# Designing a minibinder against a bacterial DUF3892 protein

A tryptophan, with its broad aromatic ring, sat on a strand of the target, a bacterial DUF3892 domain-containing protein. Nearby, a helix presented a phenylalanine among polar and charged side chains.

Target sequence: MVYIDAVHYEKDSYGYEVISHLKWTNTLSEQATQICTKRQMIDFINKNPGCTKTKYYNLWNGWTVGEDVRVVENSYLRTDANGIKADNLGSLPRF

Starting binder, 69 residues: SEDERYARRIARLEDELFASGGRNADELVREILRIAAQVKDPALRAYYQREAEQARNFYKNTGMAAQQQ

Folding the sequences together gives this model.
Amino acid sequence: MVYIDAVHYEKDSYGYEVISHLKWTNTLSEQATQICTKRQMIDFINKNPGCTKTKYYNLWNGWTVGEDVRVVENSYLRTDANGIKADNLGSLPRF
Amino acid sequence: SEDERYARRIARLEDELFASGGRNADELVREILRIAAQVKDPALRAYYQREAEQARNFYKNTGMAAQQQ
Repeated sequence: MVYIDAVHYEKDSYGYEVISHLKWTNTLSEQATQICTKRQMIDFINKNPGCTKTKYYNLWNGWTVGEDVRVVENSYLRTDANGIKADNLGSLPRF
Repeated sequence: SEDERYARRIARLEDELFASGGRNADELVREILRIAAQVKDPALRAYYQREAEQARNFYKNTGMAAQQQ
């Protein structure tokens, strides 16, 4: 299981925000300290379906499991199932 | 520039690392680090060094390097 708890965005040539990097960990209960590129995460999700989720820190409950992360058009990461051709990992903190 | 030439060589090695799914990650990362050490811009040099180490850790700790054997 891979958990994502932070996202780095960059702007493309049209001014849209796209994911460049993600903070990830194998351990739900720990803040992620490892960083990967979007294309590495896409490759992992494609090869390991059902093994990637977001996670969120809540002051009262600690780290809690978020939503499944899915790949759209071999190019985008999303938590919802709407097939929109854009990145969206919910309300994860940015780094 | 000379740093642009290094950047293109590193980009090709990064593409090879991705295409292999991490199978030869140690060898490819060592080569990336060898080229990165020649980059004159210290911020760019540090960027490539961090990227290479992060990629090695990703393929190792997600088990993807083992999946390619």

All structures and binding outcomes here were computed predictions, and none was measured.

In the starting model, the binder's third helix laid Phe58 against target Trp24, Cys36, Gln40, Met41 and Phe44. Its first helix met target Arg39 through Glu14, Asp15 and Phe18, and its fourth reached target Asp43, Phe44 and Asn48. Each variant applied its swaps to the best design so far and was compared with it. Swaps were carried forward only where stated.

## Phenylalanine 18 to leucine, phenylalanine 58 to histidine

These swaps were predicted to diminish binding sharply. Binder Phe18 had rested on target Arg39 and Asp43, and Phe58 on the largely hydrophobic patch around target Trp24. No reliable pose emerged. A smaller, polar histidine may suit that patch poorly, though either swap could have been responsible.

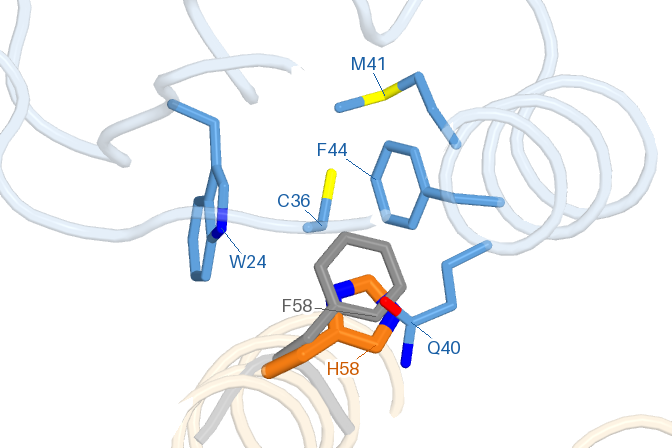
Phenylalanine 58 to histidine on the earlier pose, with the old side chain gray, the new orange, and target residues including Trp24 and Phe44 blue. The close-ups each come from a single predicted structure, whose polar contacts are dashed; the text counts only contacts that most of the models share.

## Glutamate 14 to glutamine, phenylalanine 18 to threonine

Predicted affinity was far lower. Binder Thr18 still touched target Arg39, but position 14 lost its backbone hydrogen bond to that arginine, and the unchanged Asp15 lost its salt bridge. Removing a negative charge and a large ring together may have loosened the first helix's hold.

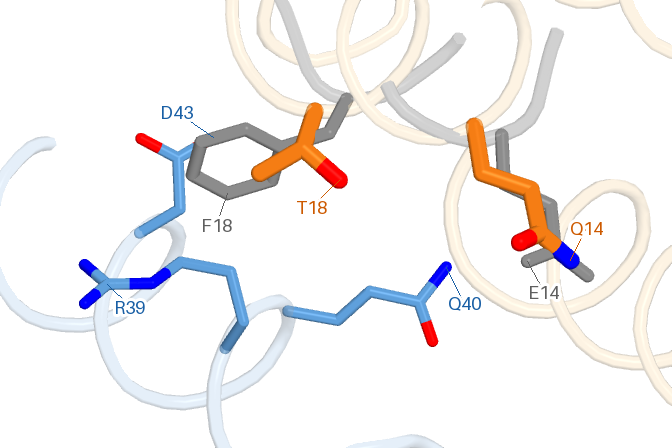
Glutamate 14 to glutamine and phenylalanine 18 to threonine, near target Arg39 and Asp43.

## Glutamine 54 to arginine, phenylalanine 58 to tryptophan

By the model, this variant was much less likely to bind. Binder Gln54 had lain against target Ile35, one helical turn from the binder's Phe58. Larger side chains at both positions may have crowded the interface, but their placement was uncertain.

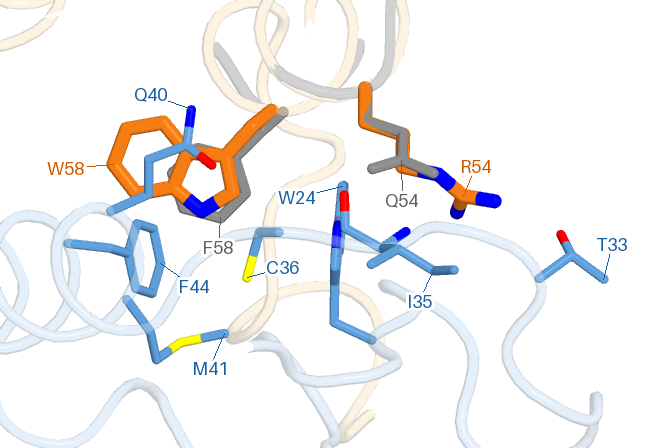
Glutamine 54 to arginine and phenylalanine 58 to tryptophan on the earlier pose, with target Ile35 and Trp24.

## Phenylalanine 18 to tyrosine, phenylalanine 58 to leucine

The pair was expected to reduce affinity greatly, and the binder could not be placed with confidence. Leucine kept position 58 hydrophobic, but perhaps could not replace a flat ring against target Trp24 and Phe44.

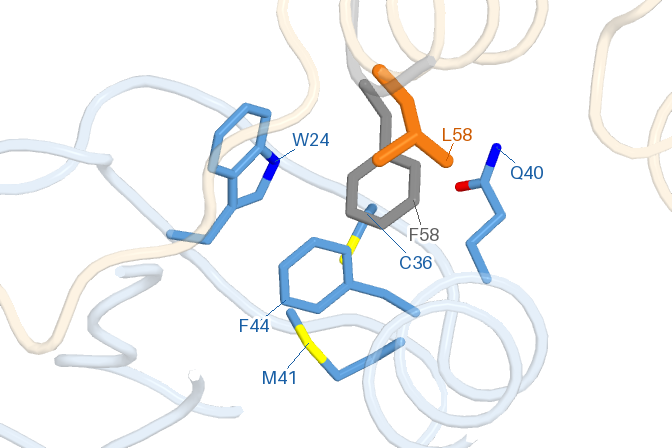
Phenylalanine 58 to leucine on the earlier pose, with target Trp24 and Phe44.

## Glutamate 4 to arginine, asparagine 61 to glutamine

These swaps were predicted to boost binding, and both were carried forward. Binder Gln61, on the third helix, stayed against target Trp24 and added a backbone hydrogen bond to Asn26 in a target loop, plausibly through its longer reach. Position 4 made no stable contact before or after, so any contribution from it went unexplained.

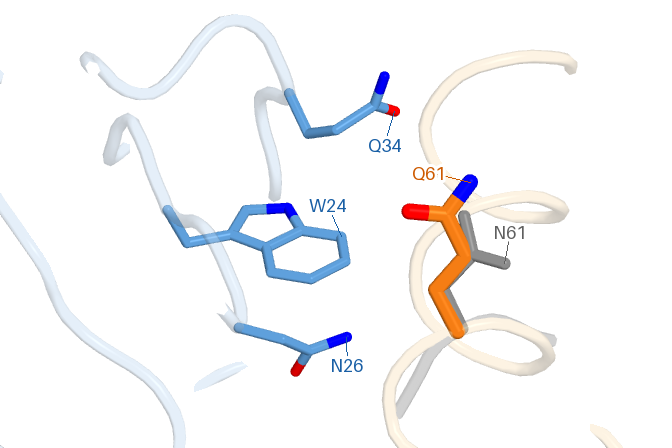
Asparagine 61 to glutamine, with target Trp24, Asn26 and Gln34.

## Glutamate 51 to tyrosine, asparagine 57 to isoleucine

Predicted affinity fell far below that of the best design so far. Binder Glu51 and Asn57 had hydrogen-bonded to His21 and Gln34, respectively, on the target's strands. No dependable pose remained. Isoleucine's side chain cannot hydrogen-bond, and tyrosine may have been too bulky.

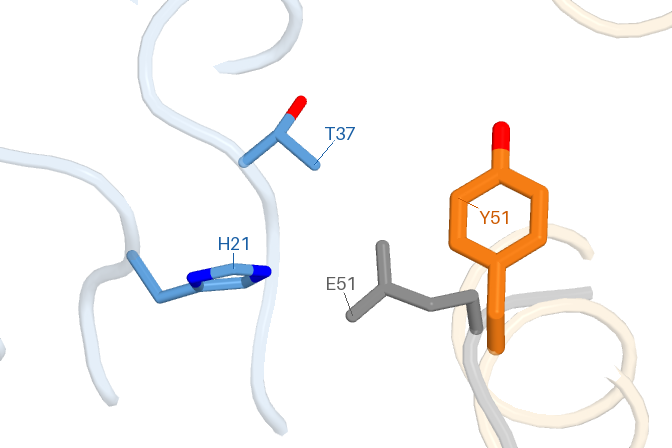
Glutamate 51 to tyrosine on the earlier pose, with target His21 and Thr37.

## Alanine 55 to leucine, methionine 64 to tyrosine

This combination was predicted to be severely damaging. Binder Ala55 had only grazed target Gln40, while the flexible Met64 lay on target Asp43 and Phe44. Both replacements were bigger and may have lacked room, though the modelled complex was too uncertain to tell.

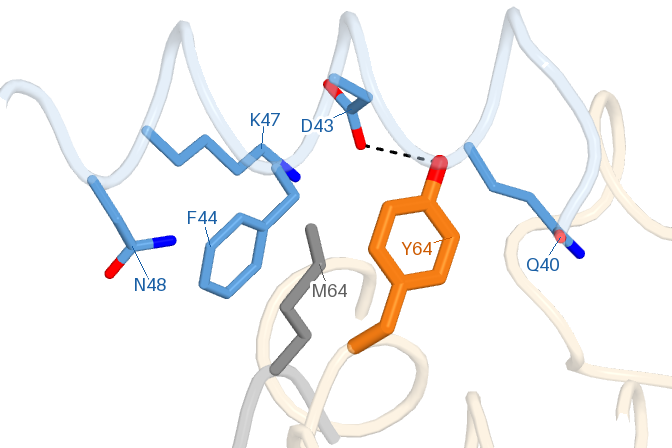
Methionine 64 to tyrosine, with target Asp43, Phe44 and Lys47.

## Tyrosine 59 to arginine, glutamine 68 to phenylalanine

Binding became far less likely in the model. Binder Tyr59 had leaned on target Gln40, and Gln68 had brushed target Lys47. The swaps removed one ring and introduced another near a charged residue, but without a trustworthy pose the cause stayed unclear.

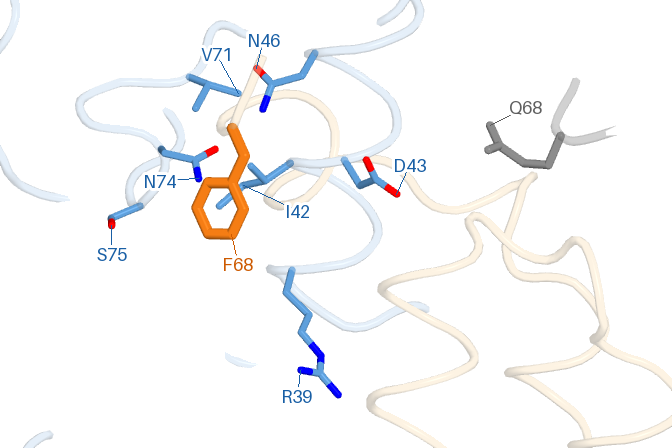
Glutamine 68 to phenylalanine on the earlier pose, with target Ile42, Asp43 and Asn46.

## Phenylalanine 18 to glutamate, methionine 64 to arginine

A large drop in affinity was predicted. Binder Glu18 formed a salt bridge with target Arg39 but sat near the like-charged target Asp43, and Arg64 found no lasting partner. Although binder Gln69 gained contact with target Cys51, the binder's Glu14, Asp15 and Gln67 lost their polar links. The new charge pair apparently could not offset these losses.

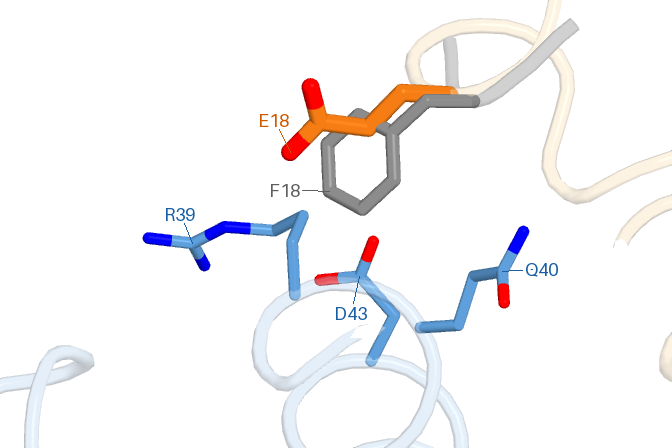
Phenylalanine 18 to glutamate, with target Arg39, Gln40 and Asp43.

## Phenylalanine 58 to tryptophan, threonine 62 to aspartate

Together these were expected to reduce affinity steeply. Both original residues had touched target Trp24 and Phe44, and the variant had no convincing pose. Burying aspartate's charge against those rings would probably be costly, and tryptophan may have added strain.

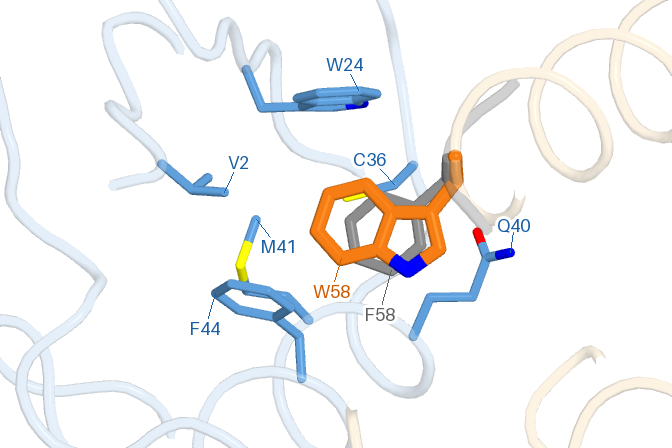
Phenylalanine 58 to tryptophan on the earlier pose, with target Val2, Trp24 and Phe44.

## Glutamate 14 to arginine, aspartate 15 to asparagine

The variant's predicted affinity was much lower, and its placement was unresolved. Both acidic residues had engaged target Arg39. The swaps removed the salt-bridging charge and added a positive one, which may have repelled that arginine.

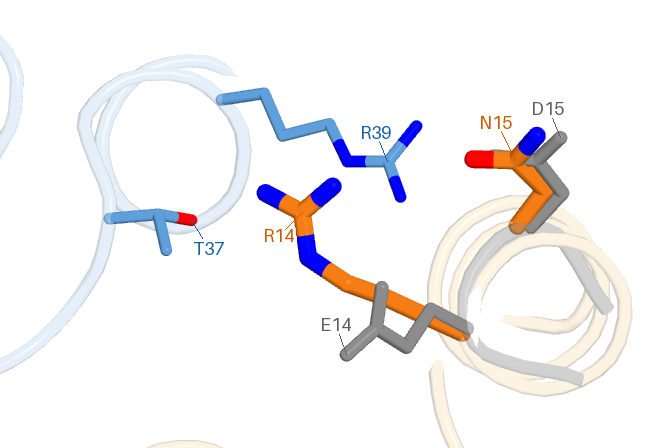
Glutamate 14 to arginine and aspartate 15 to asparagine on the earlier pose, with target Thr37 and Arg39.

## Phenylalanine 18 to aspartate, phenylalanine 58 to tryptophan

This pairing was predicted to be highly damaging. Binder Trp58 reached the same target residues as phenylalanine had, and Asp18 still touched target Arg39. However, binder Glu14 and Asp15 released that arginine, and Tyr59 left target Gln40. Keeping local contacts did not preserve the wider interface.

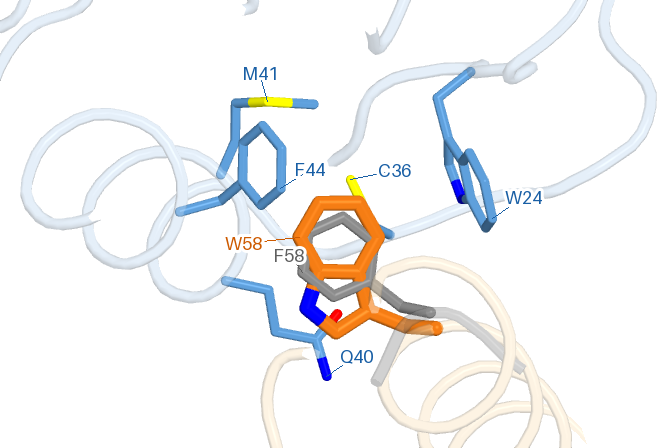
Phenylalanine 58 to tryptophan, with target Trp24, Cys36 and Phe44.

## Phenylalanine 18 to tyrosine, glutamine 61 to arginine

The swaps were predicted to be tolerated, with little net change, and were not kept. Binder Tyr18 lay on target Arg39 and Gln40, while Arg61 held target Trp24 but lost Asn26. A backbone hydrogen bond appeared between binder Ala55 and target Gln40 as Glu14's to target Arg39 disappeared. Retaining a ring at position 18 may explain the tolerance.

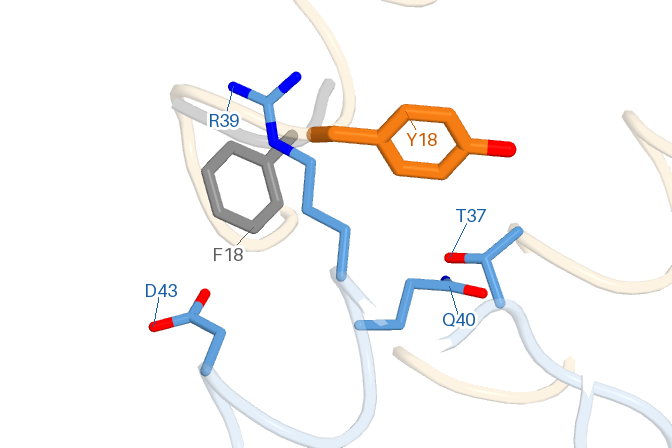
Phenylalanine 18 to tyrosine, with target Arg39, Gln40 and Asp43.

## Phenylalanine 18 to glutamine, glutamine 54 to tryptophan

Modelled binding diminished greatly, with no credible pose. The binder gave up its ring beside target Arg39 and gained a bulky one where it had met target Ile35. Either change could have disturbed the fit.

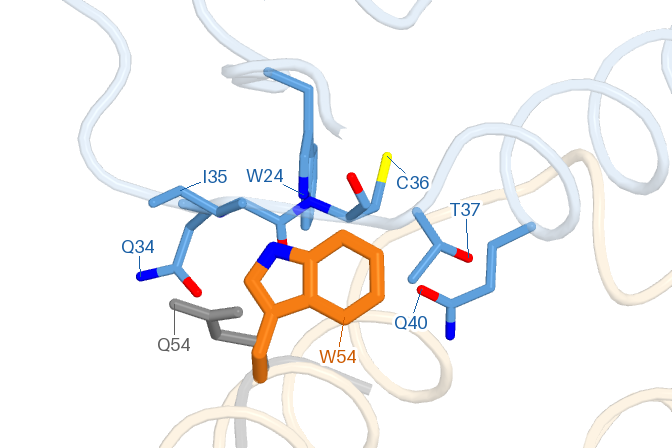
Glutamine 54 to tryptophan on the earlier pose, with target Gln34, Ile35 and Cys36.

## Phenylalanine 58 to leucine, glutamine 61 to phenylalanine

The model made this variant far less likely to bind and could not position it reliably. Both original residues had touched target Trp24, and binder Gln61 had also bonded to target Asn26. A ring at position 61 apparently could not substitute for one at 58.

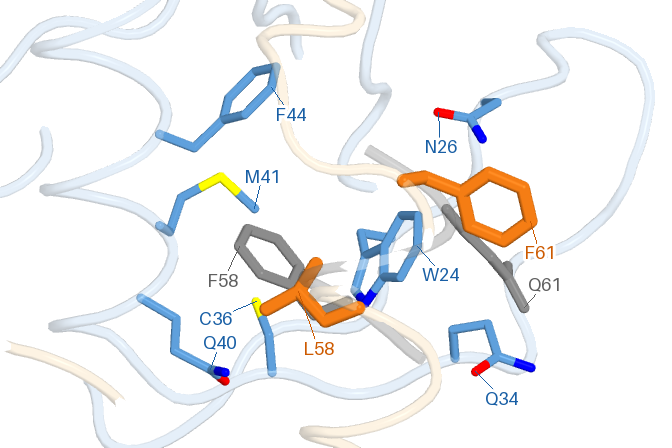
Phenylalanine 58 to leucine and glutamine 61 to phenylalanine on the earlier pose, with target Trp24, Asn26 and Phe44.

## Phenylalanine 18 to asparagine, glutamine 54 to tyrosine

Affinity was expected to fall substantially. Again a polar side chain replaced the ring on target Arg39, and an aromatic one replaced the glutamine on target Ile35. The pose was uncertain, and the two effects could not be separated.

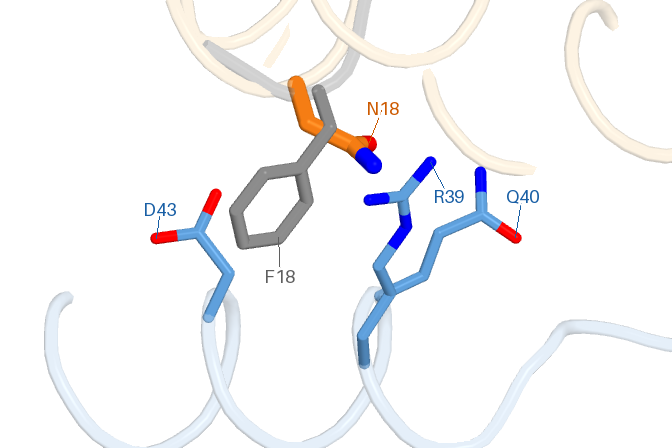
Phenylalanine 18 to asparagine on the earlier pose, with target Arg39 and Asp43.

## Alanine 55 to asparagine, glutamine 68 to asparagine

This combination was predicted to be advantageous and became the best design so far. Binder Asn55 settled against target Gln40 with a backbone hydrogen bond, and Asn68 hydrogen-bonded to target Lys47. Firming up these glancing contacts seemingly outweighed the loss of binder Glu14's bond to target Arg39. Binder Phe18 also shifted from target Asp43 to Gln40.

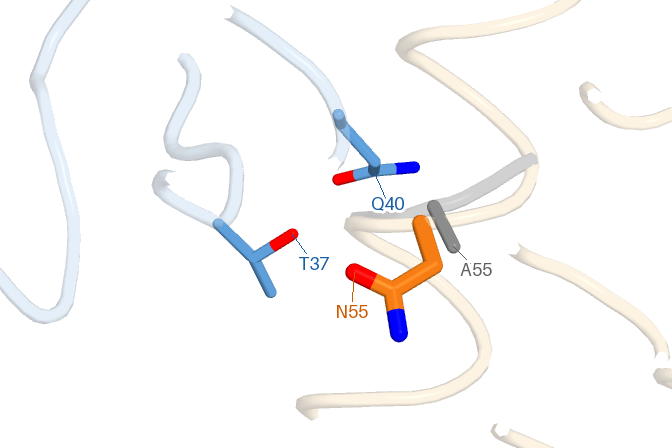
Alanine 55 to asparagine, with target Thr37 and Gln40.

## Phenylalanine 18 to tyrosine, phenylalanine 58 to methionine

Predicted affinity dropped sharply, and no secure pose was found. Binder Phe18 had been touching target Thr37, Arg39 and Gln40. Because tyrosine there had been tolerated in another variant, suspicion fell on methionine, a flexible chain replacing the ring against target Trp24 and Phe44.

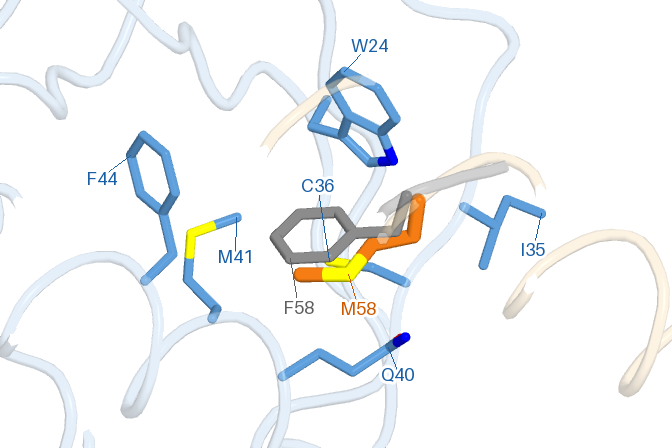
Phenylalanine 58 to methionine on the earlier pose, with target Trp24 and Phe44.

## Asparagine 55 to serine, glutamine 61 to leucine

The pair was expected to enhance affinity, and both swaps were kept. The smaller binder Ser55 hydrogen-bonded to target Gln40. Binder Gln61 had by then been bonding to target Gln34; Leu61 instead packed against it and target Trp24, while binder Asn57 took up that bond. Binder Glu14 regained target Arg39, and Phe18 returned from target Gln40 to Asp43. Leucine's nonpolar surface plausibly suited the tryptophan, though neither swap was tested alone.

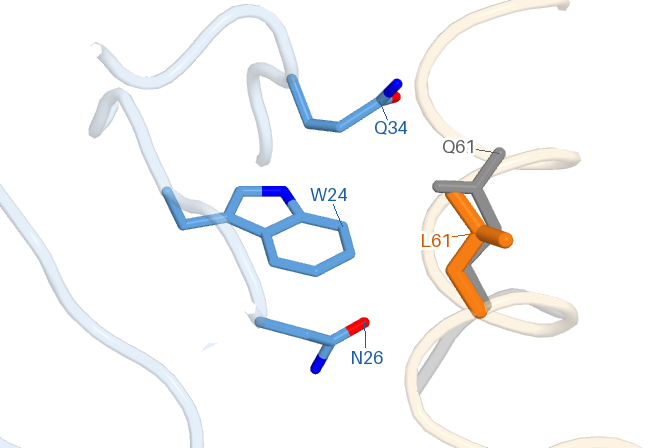
Glutamine 61 to leucine, with target Trp24, Asn26 and Gln34.

## What this target wants from a binder

That last variant was the best overall, with far higher predicted affinity than the start and a confidently modelled interface. It carried Arg4, Ser55, Leu61 and Asn68.

Final binder: SEDRRYARRIARLEDELFASGGRNADELVREILRIAAQVKDPALRAYYQREAEQSRNFYKLTGMAAQNQ

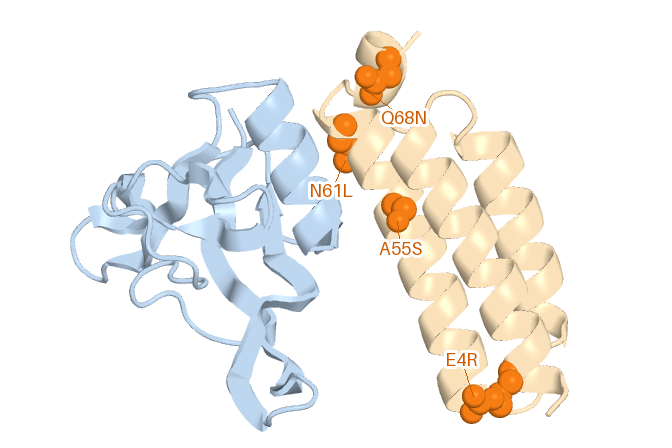
The final complex, with the target pale blue, the binder pale orange, and side chains differing from the start as orange spheres.

The predictions favored phenylalanine at binder position 58, with Leu61, Thr62 and Met64 extending the packing around target Trp24 and Phe44. At target Arg39, they favored acidic residues at binder positions 14 and 15 and an aromatic ring at 18. Around these anchors, the preferred design used polar side chains for hydrogen bonds: binder Glu51, Ser55, Asn57 and Gln67 met target His21, Gln40, Gln34 and Asn48, respectively.

The predictions disfavored replacing binder Phe58, removing the ring at 18 or the acids at 14 and 15, placing large side chains at 54, and adding charge at 62 or 64. Because all swaps came in pairs, each single-position preference remained an inference.